Scientist: What surface of the target does this minibinder cover?

Colleague: A patch of the chromosomal replication initiator DnaA from Alphaproteobacteria, where a short strand and nearby helices and loops mix hydrophobic and acidic side chains. All the complexes here are models, and the binding outcomes are predictions drawn from them, not measurements.

Scientist: The target sequence is: MRPSDATHQMRLPLRRDGVETELDFVLSDSNRAAVTGLDAWPNAVAGPVMALCGPEGSGKSTVAGRWAEKRGAVILHGSEAAVVDPLDLEGANIVLDRAQDADDESLFHLINLAMAGGALLLVSRRAPRDWPAALPDLRSRLDALPLLVVETPDDMLLAAMLRRAFSERSIVPPEDVIDYLVRRIDRSWAAAQGVVERLDALHRPITRAAARVVLEG

The 88-residue starting binder, our first reference, is: SRRRRRRAFRRALSRIERAALRSARRRGRSPWRLRSLRILFRAARRASRRDPRYDRRLAELLADRLAEEDPRLRRLVLRSLYAAVRRR

Modelled complex:
Amino acid sequence: MRPSDATHQMRLPLRRDGVETELDFVLSDSNRAAVTGLDAWPNAVAGPVMALCGPEGSGKSTVAGRWAEKRGAVILHGSEAAVVDPLDLEGANIVLDRAQDADDESLFHLINLAMAGGALLLVSRRAPRDWPAALPDLRSRLDALPLLVVETPDDMLLAAMLRRAFSERSIVPPEDVIDYLVRRIDRSWAAAQGVVERLDALHRPITRAAARVVLEG
Amino acid sequence: SRRRRRRAFRRALSRIERAALRSARRRGRSPWRLRSLRILFRAARRASRRDPRYDRRLAELLADRLAEEDPRLRRLVLRSLYAAVRRR
Repeated sequence: MRPSDATHQMRLPLRRDGVETELDFVLSDSNRAAVTGLDAWPNAVAGPVMALCGPEGSGKSTVAGRWAEKRGAVILHGSEAAVVDPLDLEGANIVLDRAQDADDESLFHLINLAMAGGALLLVSRRAPRDWPAALPDLRSRLDALPLLVVETPDDMLLAAMLRRAFSERSIVPPEDVIDYLVRRIDRSWAAAQGVVERLDALHRPITRAAARVVLEG
Repeated sequence: SRRRRRRAFRRALSRIERAALRSARRRGRSPWRLRSLRILFRAARRASRRDPRYDRRLAELLADRLAEEDPRLRRLVLRSLYAAVRRR
């Protein structure tokens, strides 16, 4: 958002709620290198295609989304690549999320499209050198890509993930509950969502005691 | 008939696209997110017109994508698009 950017102005009120702007992105030590690298890209040295990888639930899609907002990029999932006409994408900046799900030919065409204009960010769990690729020319391109890495969420990011999951359900949790959960759940967005969902489903006040019950079983 | 079912699927695509764009606008999504949705729906209509045997796969792709945008849109996809393809 943003604030003053404009979004800052828009949400603070009455805003809303509506929704206002909730912050979807949190800078933390676990994502700082990737964010810094993306802010400096595209550039002449790295070329027009960049890979971003990180573990499931690390927030890598949120980091890619931040780049997409700043650069005006079209966001596609890998499984959608075969359906979209390349002519609709000519000259565009593109995020391909879950890029490992794209078939070889679609991926090769998107890479070639970026070489002709625009920038392509490939987002995946594993680095592209670890993807299967049957086309030799594609294999060579993937092996040569620059790579940015998002690490497992640190405490600050995991707490932000929990707050966001509670906020989506219109719950304001006590800080001691956030602290309790951060120390005990798996460090992923899926784990944060899951524990909040189970707490909400109890239909009881959000307390450390309730959190302990959910975590113990 | 088959022709009526194909028209029902395309009408459902149009309804779901409008709902998705409306939801994205309410959430303050950037023009590039709106364009991403328009490109995807244009591609889906073109693919369905070319070969409707893939309509179920298109509905699955859209359900997954739209659940990320607004979980309530997943329900709309299930009611509208999957119903239109269930018999084929």

What happens with binder mutation Arg65Ala?

Colleague: Arg65, in helix 3, hydrogen-bonds to the target's Ile75 backbone, rests against His77 and forms a salt bridge with Glu80. The mutation is predicted to be strongly deleterious. The binder shifts, leaving alanine against target Ser79 and Glu80. A methyl group probably cannot replace arginine's reach and polar bonds.

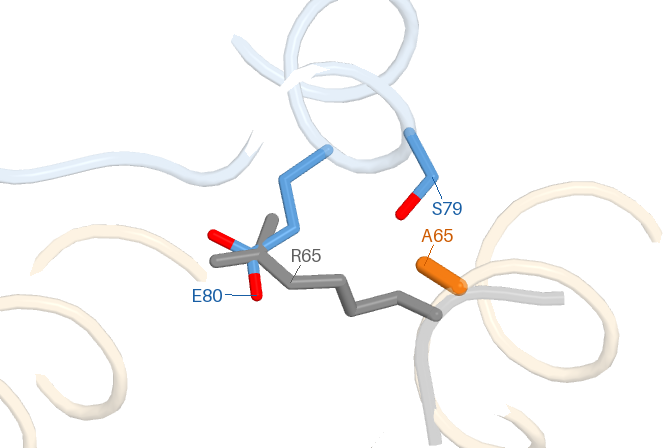
Arg65Ala, with the old binder overlaid on the new pose, the old side chain gray, the new one orange, and target Ser79 and Glu80 blue. Each close-up shows one of several predicted models, with close polar atoms joined by dashes; a bond that most other predictions lack is treated as absent in the text.

Scientist: And Arg26Tyr?

Colleague: Arg26, in helix 1, only grazes target Gly18. The change is predicted to be neutral, so the reference stands. Tyrosine finds no lasting partner, suggesting a peripheral position.

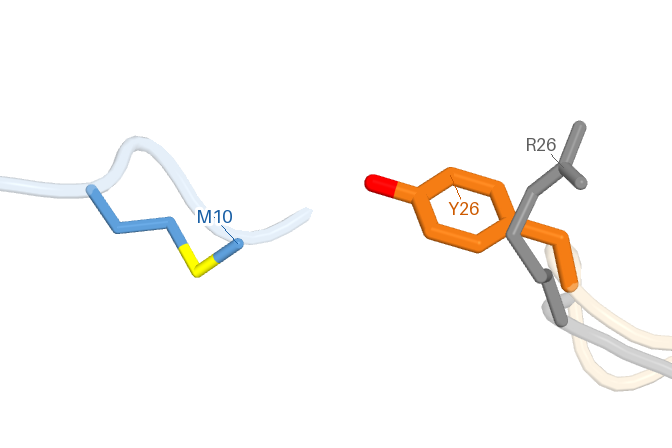
Arg26Tyr, shown with target Met10.

Scientist: What about Ser36Met?

Colleague: Ser36, in helix 2, hydrogen-bonds to the target's Ile75 backbone. The calculation strongly disfavors this mutant. Methionine lies against target Val74 and Ile75, but the bond is gone, the pose moves, and binder Glu68 loses its hydrogen bond to target His77. A small hydroxyl probably suits this strand better than a long nonpolar chain.

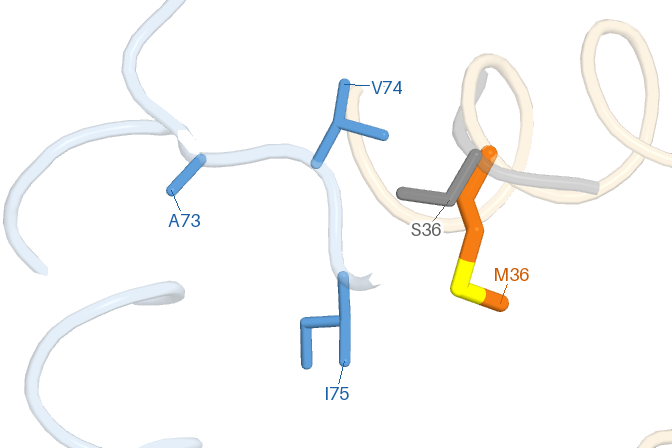
Ser36Met beside target Ala73, Val74 and Ile75.

Scientist: How does Trp32Leu fare?

Colleague: Trp32, early in helix 2, leans on target Gly72. The swap is predicted to be harmless, though it is not kept. Leucine merely brushes target Ala68, Glu69, Gly72 and Ala73, so the large ring apparently adds little in this pose.

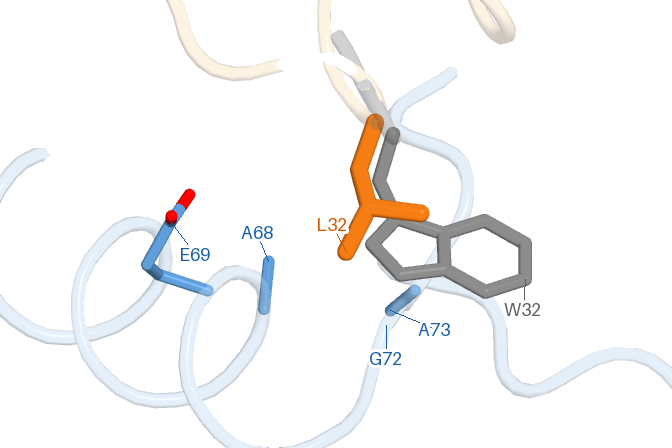
Trp32Leu with target Ala68, Glu69, Gly72 and Ala73.

Scientist: And Arg46Val?

Colleague: Arg46, farther along helix 2, forms salt bridges with target Asp85 and Asp88. The mutant is about level by the score, and the reference stays. Valine makes no stable contact. Those bridges may be worth little, as is common where water competes for the charges.

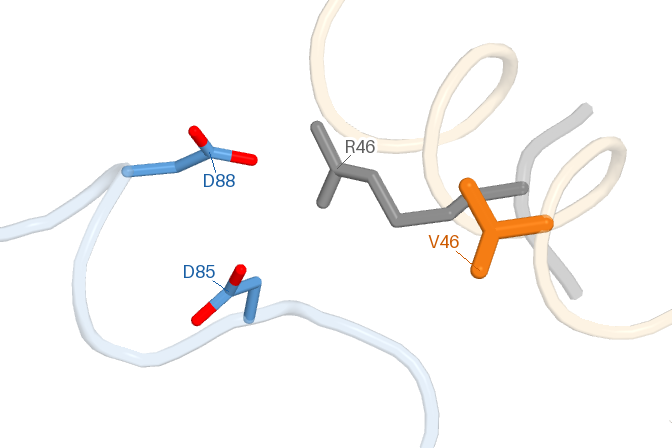
Arg46Val with target Asp85 and Asp88.

Scientist: What does Ile39Phe do?

Colleague: Ile39, midway along helix 2, touches target Val74. The mutation is predicted to be beneficial, and this mutant becomes the reference. Phenylalanine reaches target Val74, Leu76, Val84, Asp88 and Leu89, probably filling a largely hydrophobic site more completely. The binder also shifts, bringing its Pro31 and Trp32 against target Glu69.

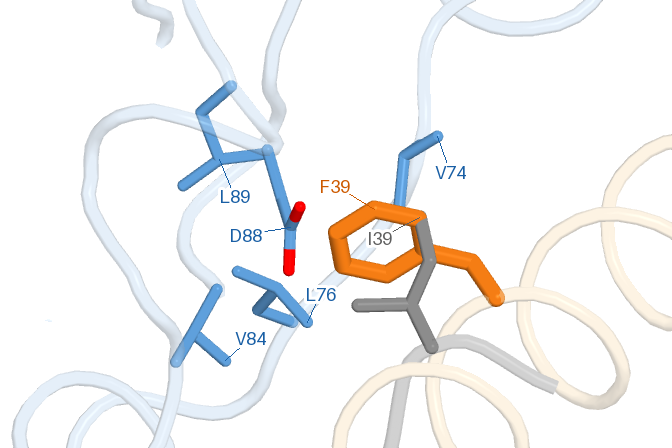
Ile39Phe among target Val74, Leu76, Val84, Asp88 and Leu89.

Scientist: With Phe39 in place, what about Arg65Glu?

Colleague: Arg65 still engages the target's Ile75 backbone, His77 and Glu80. This mutant is inferior by the score. In a shifted pose, glutamate hydrogen-bonds to target Ser79 and pairs with Arg98, but sits near the like charge of Glu80. As with alanine, the new contacts apparently fail to make up for arginine's.

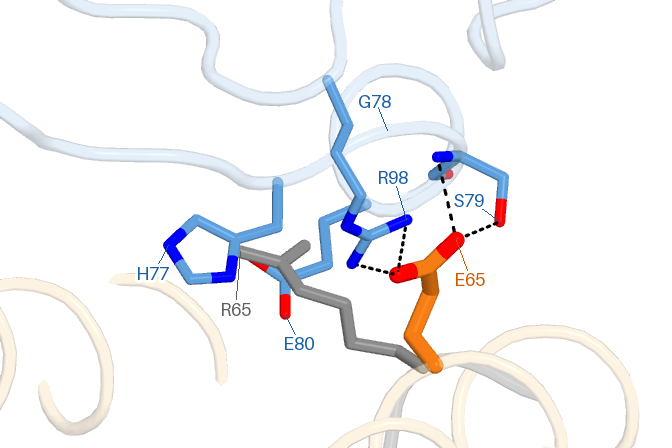
Arg65Glu, with the old binder overlaid on the new pose, beside target His77, Gly78, Ser79, Glu80 and Arg98.

Scientist: And Arg35Tyr?

Colleague: Arg35, in helix 2, hydrogen-bonds to the target backbone at Ala68 and Ala73, pairs with Glu69 and touches Gly72. The calculation favors neither version, so arginine stays. The pose adjusts and tyrosine settles against target Val74, which may offset the lost polar bonds.

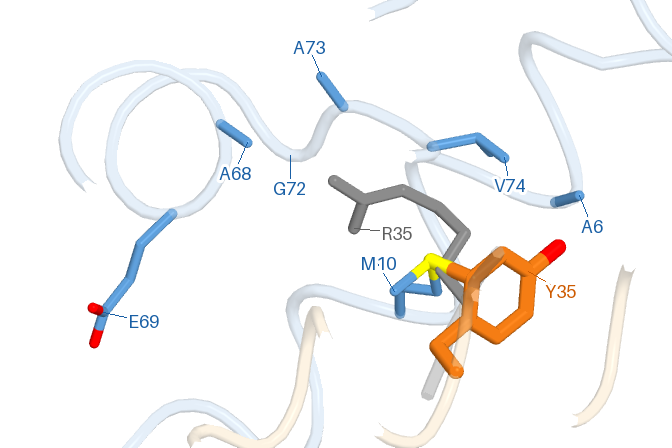
Arg35Tyr with target residues including Ala68, Glu69, Gly72, Ala73 and Val74.

Scientist: What happens with Arg46Tyr?

Colleague: In this reference, Arg46 lies against target Asp88 and forms a salt bridge with it. The mutation is predicted to be harmful. Tyrosine only skims target Asp85, the pose shifts, and binder Pro31 and Trp32 lose contacts with target Glu69. Since valine was tolerated, albeit in the earlier reference, accommodating the ring may cost more than losing the charge.

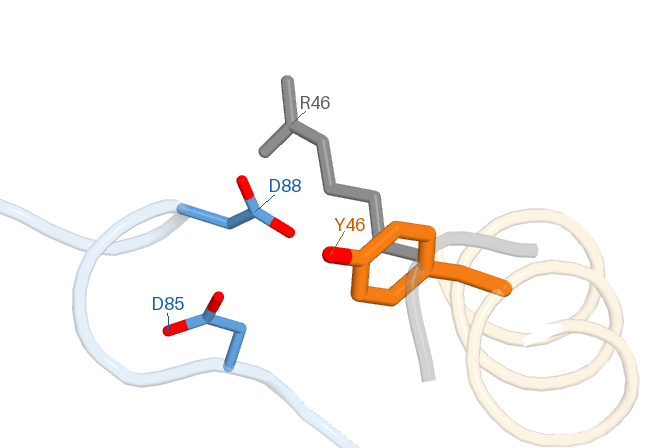
Arg46Tyr with target Asp85 and Asp88.

Scientist: How about Arg35Gly?

Colleague: That removes the side chain touching target Ala68, Glu69, Gly72 and Ala73. It is disfavored by the calculation. Unlike tyrosine, glycine offers no steady contact in exchange, and its flexibility may also loosen the helix.

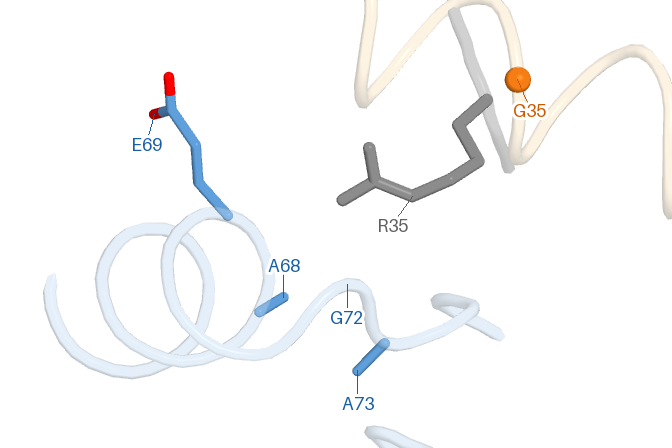
Arg35Gly with target Ala68, Glu69, Gly72 and Ala73.

Scientist: And Trp32Tyr?

Colleague: Trp32 now sits against target Gly65, Glu69 and Ile75, with a backbone hydrogen bond to Glu69. The mutant is superior by the score and becomes the reference. Tyrosine keeps those contacts and adds target Ala68, while binder Leu61 gains contact with target Glu80. The slimmer ring may fit this target helix more snugly. Leucine, also smaller, brought no gain, but hardly reached the surface in the earlier pose.

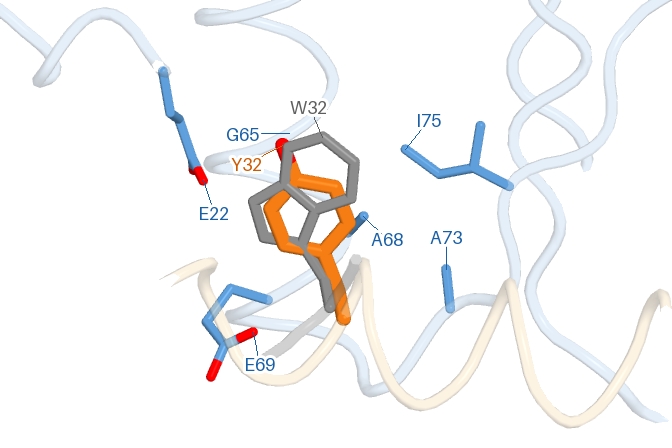
Trp32Tyr with target Glu22, Gly65, Ala68, Glu69, Ala73 and Ile75.

Scientist: What does Arg35Glu do on that background?

Colleague: Here Arg35 bonds to the target's Ala68 and Ala73 backbone and touches Gly72. The change is predicted to be deleterious. Glutamate holds no steady contact, probably because it cannot donate hydrogen bonds to backbone carbonyls and lacks tyrosine's broad packing surface.

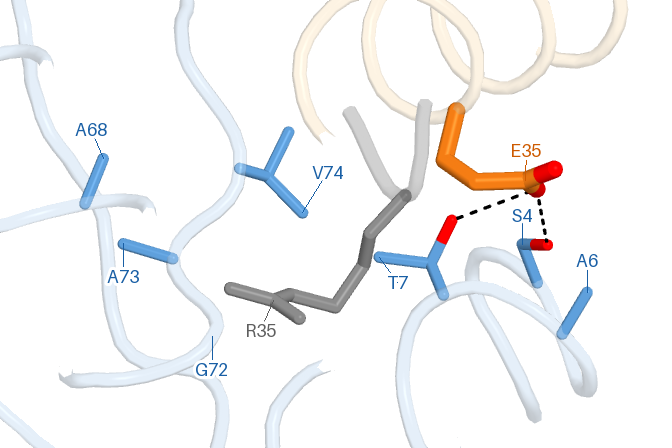
Arg35Glu with target residues including Ala68, Gly72, Ala73 and Val74.

Scientist: And Phe39Trp?

Colleague: Phe39 nestles among target Val74, Leu76, Val84, Asp88 and Leu89. By the score, this mutant is far inferior. Tryptophan keeps all but Asp88, while binder Tyr32 loses target Gly65 and Ile75. The larger ring probably overfills the site and disturbs packing farther along the helix.

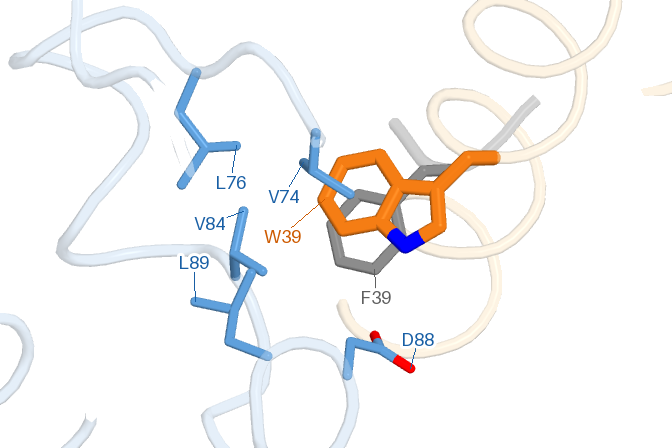
Phe39Trp among target Val74, Leu76, Val84, Asp88 and Leu89.

Scientist: What about Arg72Pro?

Colleague: Arg72, in helix 4, has no regular partner on the target. The mutation is predicted to be neutral and is not adopted. Proline has no partner either. It often disrupts helices, and the contacts do not explain why it is tolerated here.

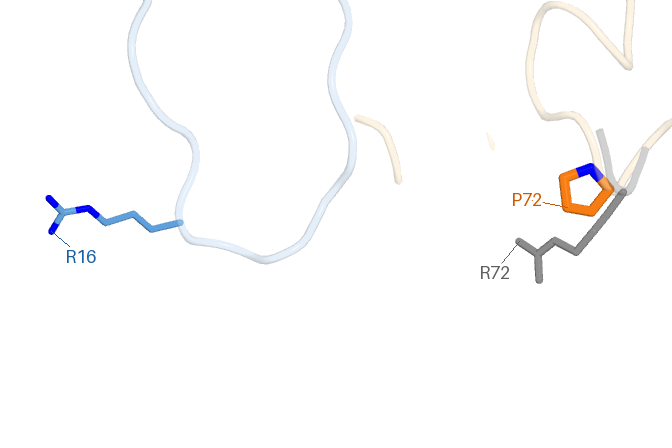
Arg72Pro, shown with target Arg16.

Scientist: And Leu61Val?

Colleague: Leu61, in helix 3, lies across target Ser79, Glu80 and Val83. The change is predicted to be harmless, leaving the reference as it is. Valine retains only Glu80, but binder Arg57 meets target Val83 and binder Arg50 pairs with target Asp85, which may compensate.

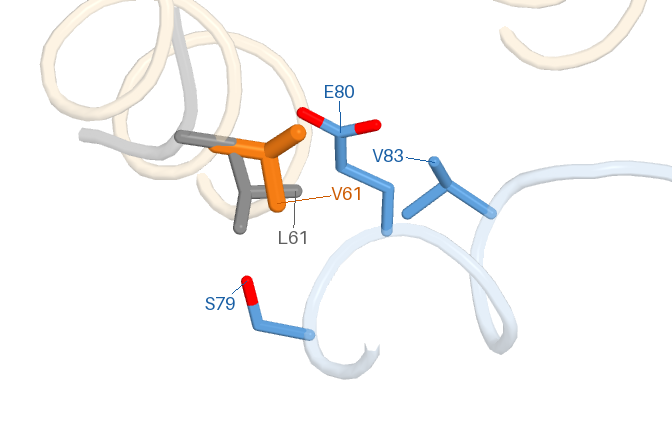
Leu61Val with target Ser79, Glu80 and Val83.

Scientist: Which design comes out best overall?

Colleague: The one carrying Ile39Phe and Trp32Tyr. The calculation favors it over the start, and its interface is modeled with confidence.

Its sequence is: SRRRRRRAFRRALSRIERAALRSARRRGRSPYRLRSLRFLFRAARRASRRDPRYDRRLAELLADRLAEEDPRLRRLVLRSLYAAVRRR

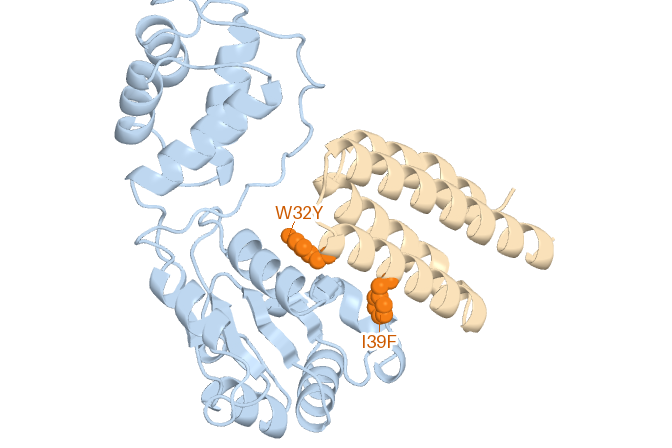
The final complex, with the target pale blue, the binder pale orange, and binder Tyr32 and Phe39 as orange spheres.

Scientist: So what does this target want from a binder?

Colleague: The predictions favor an interface carried by binder helices 2 and 3. They prefer phenylalanine at 39 for the hydrophobic site, and tyrosine at 32 against the target helix. Small, polar Ser36 and long, positive Arg65 both bond to the target's Ile75 backbone, with Arg65 also pairing with target Glu80. Position 35 seems to need a side chain that engages the surface, as arginine or tyrosine does.

Positions 26, 61 and 72 tolerate the changes tried, and 46 accepts valine in the starting design. The predictions argue against tryptophan at 39, methionine at 36, alanine or glutamate at 65, glycine or glutamate at 35, and tyrosine at 46. Overall, they favor rings sized to their sites, with the hydrogen bonds to the target's strand preserved.